Biochemist: The target is a pyridoxamine 5'-phosphate oxidase N-terminal domain-containing protein from Helicobacter.

Target sequence: MGKFTLTQIDKILALGVFYLATKGTCGNPRVRPISSYIVHNGKLYFGTSKNKNLYKHIEQHSGVEICISTPDILSLRIRGDAHIVNHLDAKEALMAKYKRIAQSFDNNPAHPNFVIFYLENISAQLQDFSGNILLYREN

Starting minibinder: MRKLTKKQEKQIEALFKEMRENEEQVKKERGEPSPETLEYWEDFRENVKDILDRTGSVKAARRVYLLLFRAFLKN

This is the structural model for those sequences.
């Protein structure tokens, strides 16, 4: 069975802004645009700050979903469990990839407000406009 | 796998030809691909085969291939 790879997911996410959904503290869904991520050592990492609602949400409930639409009228949806970690090598890699992230945390991967998380148990679906699943990944 | 008409066989052959032509164009513009790139292109072929086996739709397989190939070109 042709499997949707993390490398393919990486290249699709690099096309632009994607949206990350969380369960809000009130229990209702919340969503925000994200444009920064890195695939590092086989894991999909994201950065945030301790001052953001995203951080508070994933602390209480790890389940998240990401969506990106493409110009080809296909959408990629990724589900996983956000796992907050202190992986300094991944923080360094994310800061090396995005100068704005580095500047936001004073070029300090150990900045006390810099939070990194990766997704465990990733599943992904590439769908067309009619909802047909064209590629998928289960973890 | 679904039964294939002669028309469908020609469409599938045209798709794989398009994929090979795109790969050759990348070689001309960027030089010999790395082993990682070759593996990535092989994944495209596997994706196309899987979509064809599950749906029978050359159009759907081609749309997915073109997305993946364009994403490759931009990164």

Structural biologist: None of these binders has been made or assayed; all structures and binding effects are predictions.

Biochemist: What do the binder edits A60Y, A71E and N75K do?

Structural biologist: They are predicted to diminish binding greatly. Originally, A60 and A71 in helix 3 rest against the target, the first on L134 and the second on K11 and L15, while terminal N75 also meets target K11. The variant has no reliable placement. Larger side chains may not fit where the alanines sit, though no single edit can be blamed.

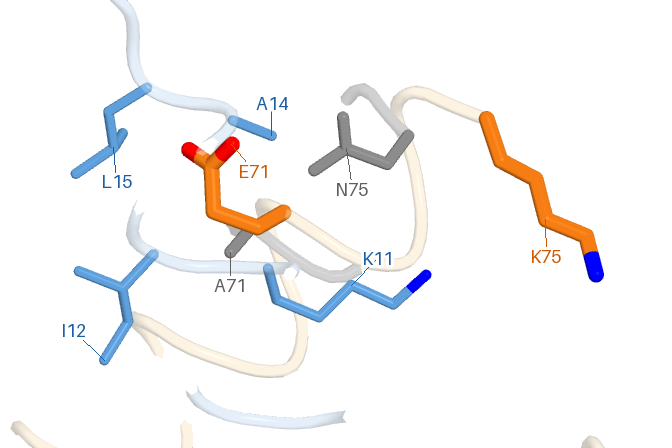
A71E and N75K near target K11 and L15, with old side chains gray, new ones orange and target residues blue. Throughout, dashed lines are the polar contacts of just the one model drawn; the text follows the consensus of the predictions, so the two can differ.

Biochemist: How about D50P, R54L and R70L?

Structural biologist: That variant comes out far behind the start in the prediction. In helix 2, D50 touches target G2 and R54 hydrogen-bonds to the target backbone at I133 and L134; in helix 3, R70 forms a salt bridge with target D72. The new arrangement is uncertain, but leucine side chains can make neither polar interaction, and proline may distort the helix.

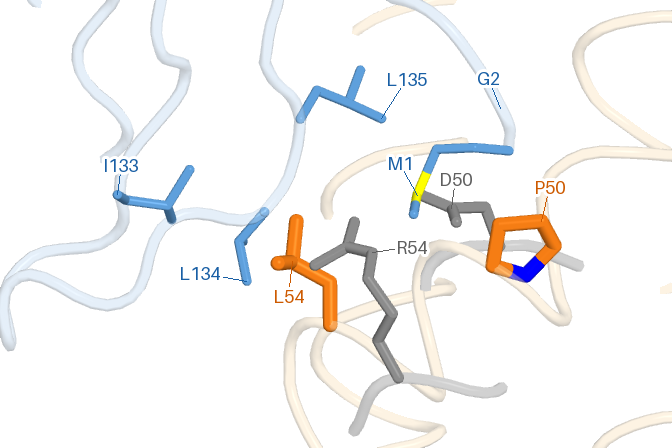
R54L and D50P overlaid on the earlier pose, near target G2, I133 and L134.

Biochemist: And F44M, L68K and N75G?

Structural biologist: Predicted binding is sharply reduced, and no convincing complex emerges. Beforehand, F44 grazes target Q8, L68 in helix 3 lies against target Q8 and I12, and N75 meets target K11. Placing a charged lysine beside nonpolar I12 is one plausible cost.

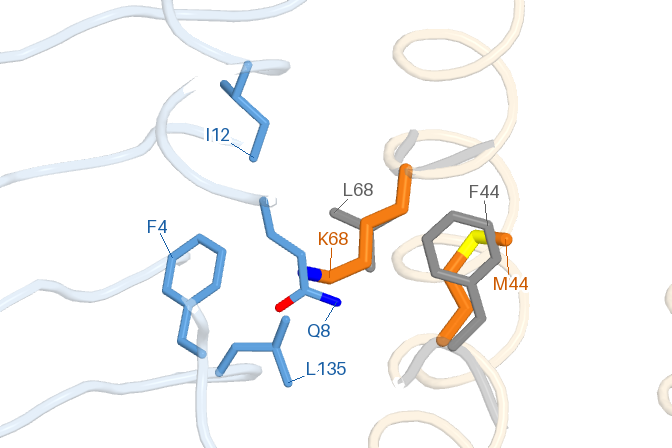
L68K and F44M overlaid on the earlier pose, near target Q8 and I12.

Biochemist: What does N75S do alone?

Structural biologist: It comes out ahead in the prediction and becomes the current lead. Asparagine simply leans on target K11, whereas serine keeps that contact and adds a hydrogen bond. The shorter residue probably lets the binder's tip present an oxygen at a better distance from the lysine.

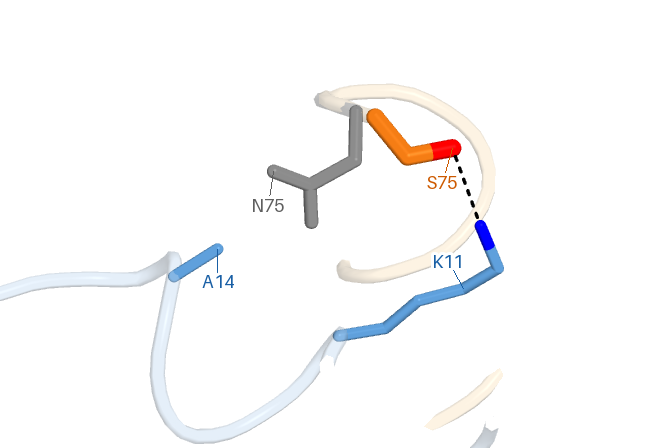
N75S beside target K11 and A14.

Biochemist: What happens with D43T, D50N and F72L?

Structural biologist: Predicted binding is greatly reduced. In the current lead, D50 contacts target M1 and G2, hydrogen-bonding to the G2 backbone. D43 only skims target T5 and Q8, and F72 skims target K11. The variant cannot be placed reliably. Losing a negative charge near the target's amino terminus might matter, but that edit is not isolated.

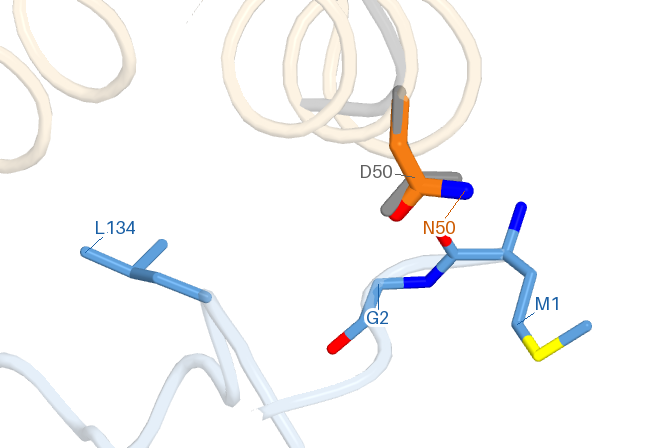
D50N near target M1, G2 and L134.

Biochemist: And R54K, S57N and S75N?

Structural biologist: This variant comes out behind in the prediction. R54's hydrogen bond to the target L134 backbone disappears, and lysine finds no lasting partner. Restoring N75 gives up the bond to target K11, while loop position 57 has no stable contact either way. Elsewhere, binder I51 leaves target L135, and R63 trades its bonds to the target D72 and I73 backbone for simple contact with D72. Binder K74 gains a bond to the target L15 backbone. Undoing the helpful serine probably contributes to the decline.

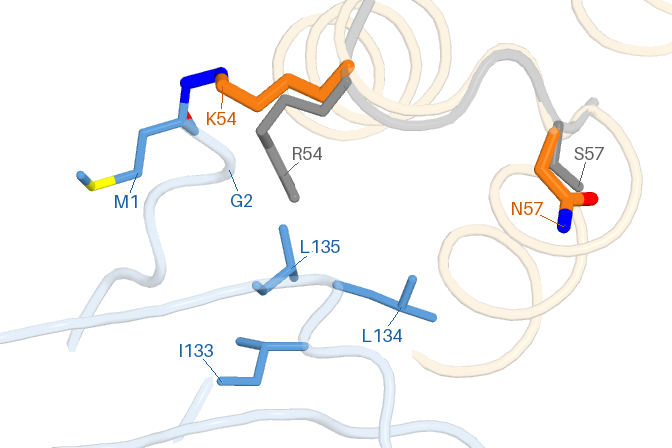
R54K and S57N, shown with target I133, L134 and L135.

Biochemist: What about E42A, F44I and S57N?

Structural biologist: Together they are predicted to boost binding greatly, making this the current lead. The contacts don't explain it. Positions 42 and 57 have no persistent target partner, and I44 in helix 2 grazes target Q8 just as phenylalanine does. The I51 contact with target L135 and both R63 bonds to the target backbone vanish here too, so they appear dispensable.

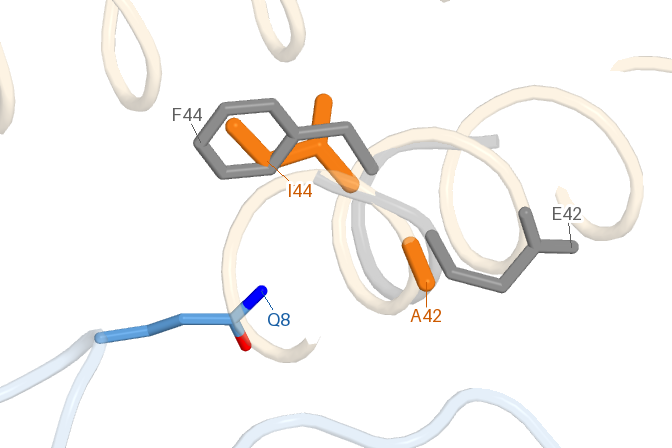
F44I and E42A, shown with target Q8.

Biochemist: How do I44Q, L66K and L68H fare?

Structural biologist: They come out far behind in the prediction, without a dependable bound structure. In the current lead, I44 and L66 lightly touch target Q8 and D72 respectively, and L68 sits against target Q8 and I12. All three edits replace hydrophobic side chains with polar ones, which could weaken the interface or the binder's own fold.

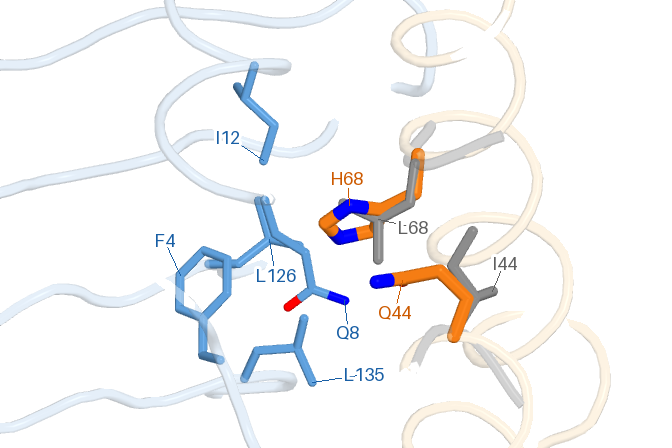
L68H and I44Q overlaid on the earlier pose, near target Q8, I12 and L135.

Biochemist: And N47I, A71V and S75L?

Structural biologist: Predicted binding is strongly reduced. N47 in helix 2 hydrogen-bonds to target Q8 and the K3 backbone while resting on L135. A71 lies against target K11 and L15, and S75 bonds to that lysine. The variant's contacts are unresolved, but isoleucine and leucine side chains cannot hydrogen-bond, and valine may crowd the alanine's site.

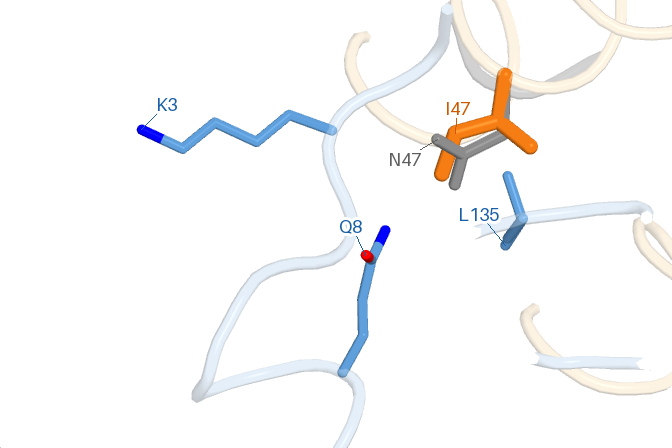
N47I beside target K3, Q8 and L135.

Biochemist: What do L4F, K49I and K59E do?

Structural biologist: Predicted binding is improved, and all three join the current lead. They sit in a loop, helix 2 and helix 3 respectively, and none holds a target contact before or after. Any benefit is presumably indirect, perhaps through the binder's internal packing or its lower positive charge.

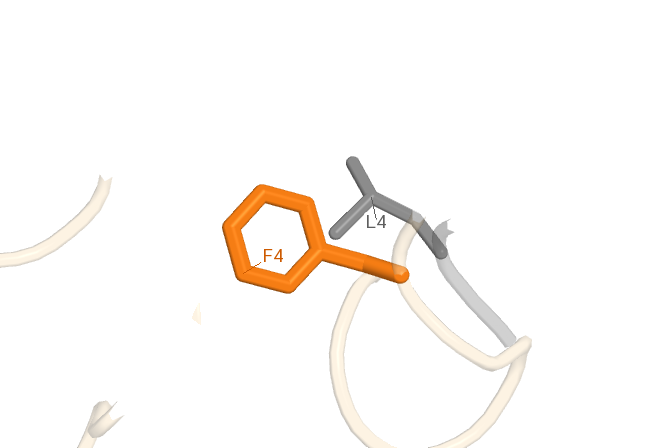
L4F, with no target residue close enough to be drawn.

Biochemist: What about L68Q alone?

Structural biologist: It is predicted to diminish binding substantially. Leucine's snug contact with target Q8 and I12 gives way to a glutamine hydrogen bond with Q8. Binder Y40 also loses target T7, while K74 gains contact with target L15. Because this edit stands alone, it is good evidence that position 68 needs nonpolar packing, and that a new hydrogen bond need not repay its loss.

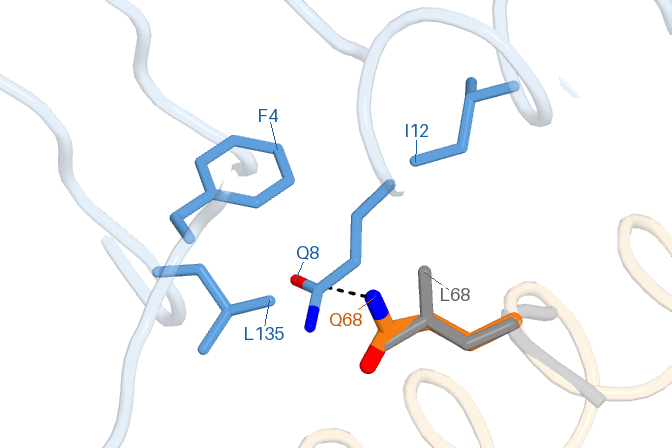
L68Q among target F4, Q8, I12 and L135.

Biochemist: And Y40L, I51L and L67Q?

Structural biologist: The variant comes out far behind in the prediction and has no trustworthy docking position. In the current lead, Y40 in helix 2 spans target T7, Q8 and K11, I51 meets target L134, and L67 in helix 3 nestles among target I12, T70, L74 and L126. Glutamine seems poorly suited to that mostly greasy patch, though the other edits may also hurt.

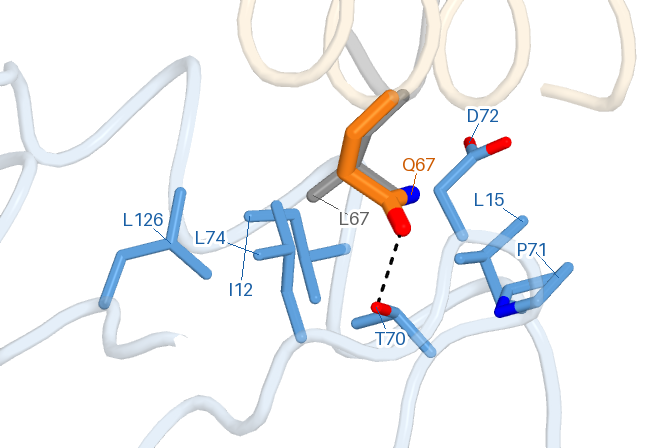
L67Q among target I12, T70, L74 and L126.

Biochemist: What follows from R63N, L68F and K74E?

Structural biologist: Predicted binding is much reduced. F68 keeps target Q8 and I12 and reaches L126 and L135 as well. Position 63 loosens its hold on target L74, and position 74 still only brushes target L15. Binder I51 gains target L135, but V64 loses it and Y40 loses target T7. The ring may displace its neighbors, or removing two positive charges may be costly.

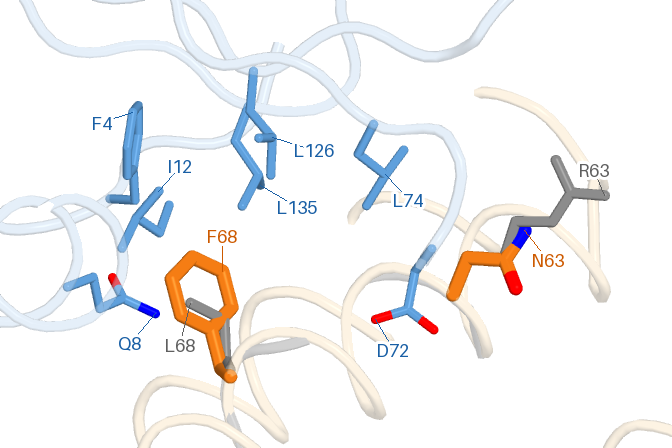
L68F and R63N near target Q8, I12, L74, L126 and L135.

Biochemist: How about Y40W, N47H and R63Y?

Structural biologist: These are predicted to diminish binding severely. They put new rings where Y40 covers target T7, Q8 and K11, where N47 bonds to target K3 and Q8, and where R63 lies on target L74. Poor steric fit is possible, but there is no credible complex to confirm it.

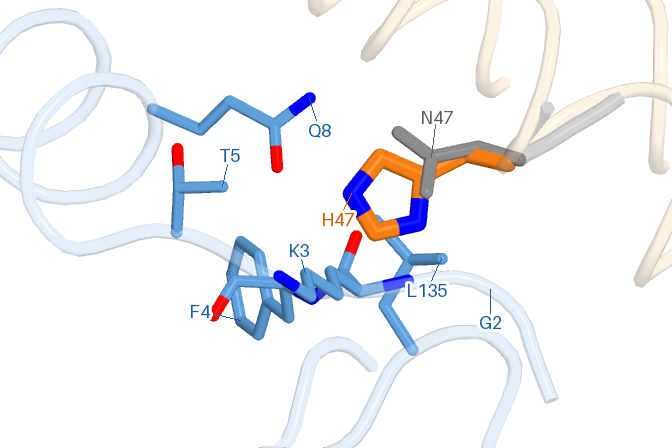
N47H overlaid on the earlier pose, near target K3, Q8 and L135.

Biochemist: And N47Q, R63E and L66F?

Structural biologist: They come out far behind in the prediction, and the contacts hardly say why. Q47 preserves the asparagine's interactions, E63 touches target I73 as well as L74, and F66 drops a faint contact with target D72. Binder L67 loses target T70, while I51, R54 and K74 gain contacts. One possibility is repulsion between E63 and the target's acidic D72.

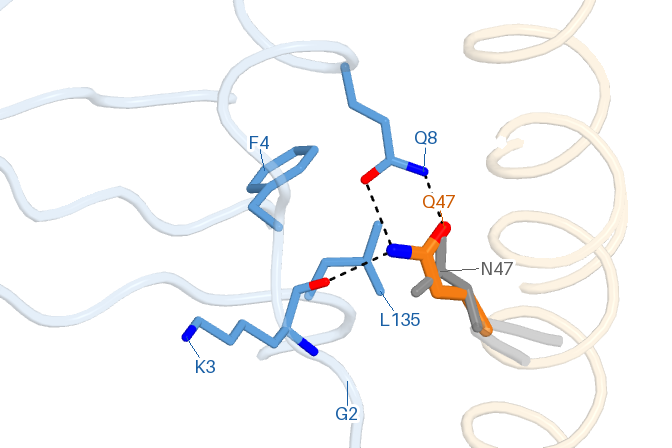
N47Q beside target K3, Q8 and L135.

Biochemist: What about R54P, R63Q and K74R?

Structural biologist: Predicted binding is heavily reduced. Q63 adds target I73 to its L74 contact, and R74 settles more firmly on target L15. However, P54 loses the bond to the target L134 backbone and merely grazes M1. Binder I51 and V64 also lose target L134 and L126 respectively, which would fit proline disturbing helix 2.

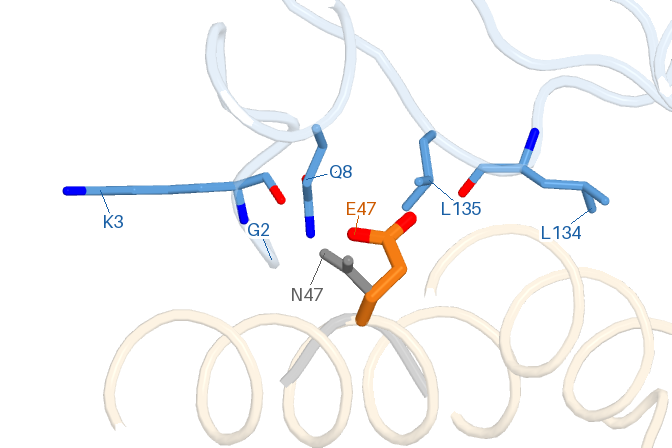
N47E overlaid on the earlier pose, near target K3, Q8 and L135.

Biochemist: And Y40F, N47E and R54E, which come just before that variant in the series?

Structural biologist: They are predicted to diminish binding greatly against the same current lead, leaving no well-defined complex. Y40F removes the hydroxyl from the ring covering target T7, Q8 and K11. The glutamates replace N47 and R54, which bond to the target backbone at K3 and L134. A charged glutamate side chain cannot donate hydrogen bonds, which may explain part of the loss.

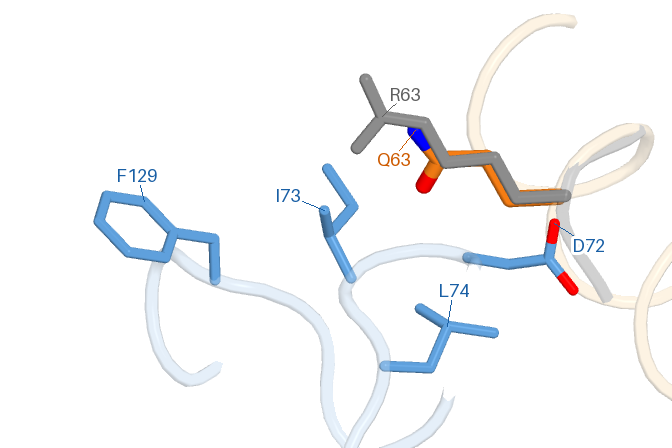
R63Q near target D72, I73 and L74.

Biochemist: How do Y40F, I44R and D50E fare?

Structural biologist: They come out far behind in the prediction, with the binding geometry unsettled. Y40 again loses its hydroxyl, a long charged arginine replaces I44 beside target Q8, and the acid touching target G2 grows longer. Y40F never appears alone, so the hydroxyl's importance remains open.

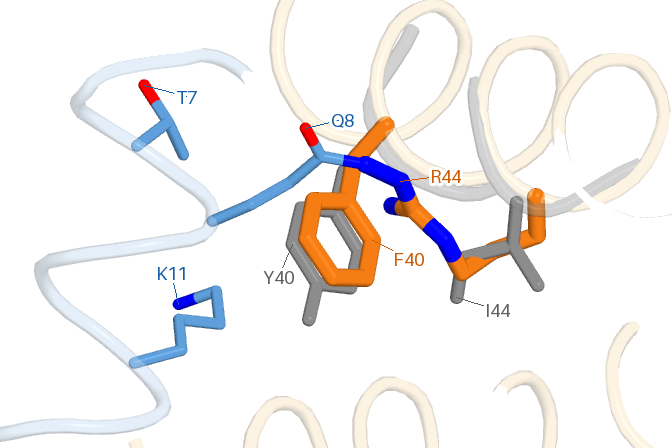
Y40F and I44R near target T7, Q8 and K11.

Biochemist: Which design is best overall?

Structural biologist: The current lead, carrying L4F, E42A, F44I, K49I, S57N, K59E and N75S. It comes out far ahead of the start in the prediction, with a confidently modelled interface.

Final sequence: MRKFTKKQEKQIEALFKEMRENEEQVKKERGEPSPETLEYWADIRENVIDILDRTGNVEAARRVYLLLFRAFLKS

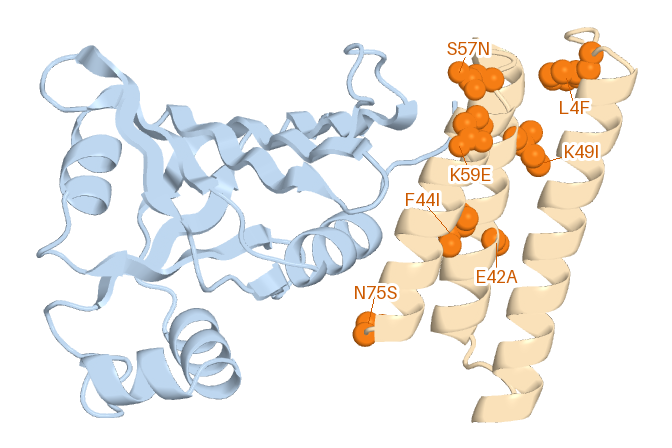
The final complex, with the target pale blue, the binder pale orange and side chains that differ from the start as orange spheres.

Biochemist: So what does this target want from a binder?

Structural biologist: The predictions favor a nonpolar face on helix 3, with V64, L67 and L68 covering target I12, L74, L126, L134 and L135, flanked by small alanines at 60 and 71. From helix 2, Y40 lies across target T7, Q8 and K11, and I51 meets target L134. Polar contacts complete the site: N47 with target K3 and Q8, D50 with target G2, R54 with the target L134 backbone, R70 with target D72, and S75 with target K11.

Only the preferences for leucine at 68 and serine at 75 rest on single edits. More tentatively, the predictions argue against polar residues on the hydrophobic face, extra bulk at close contacts, prolines in helix 2 and removing the hydrogen-bond donors at 47 and 54. They also favor exploring positions outside the main contacts, where the largest predicted gain arises.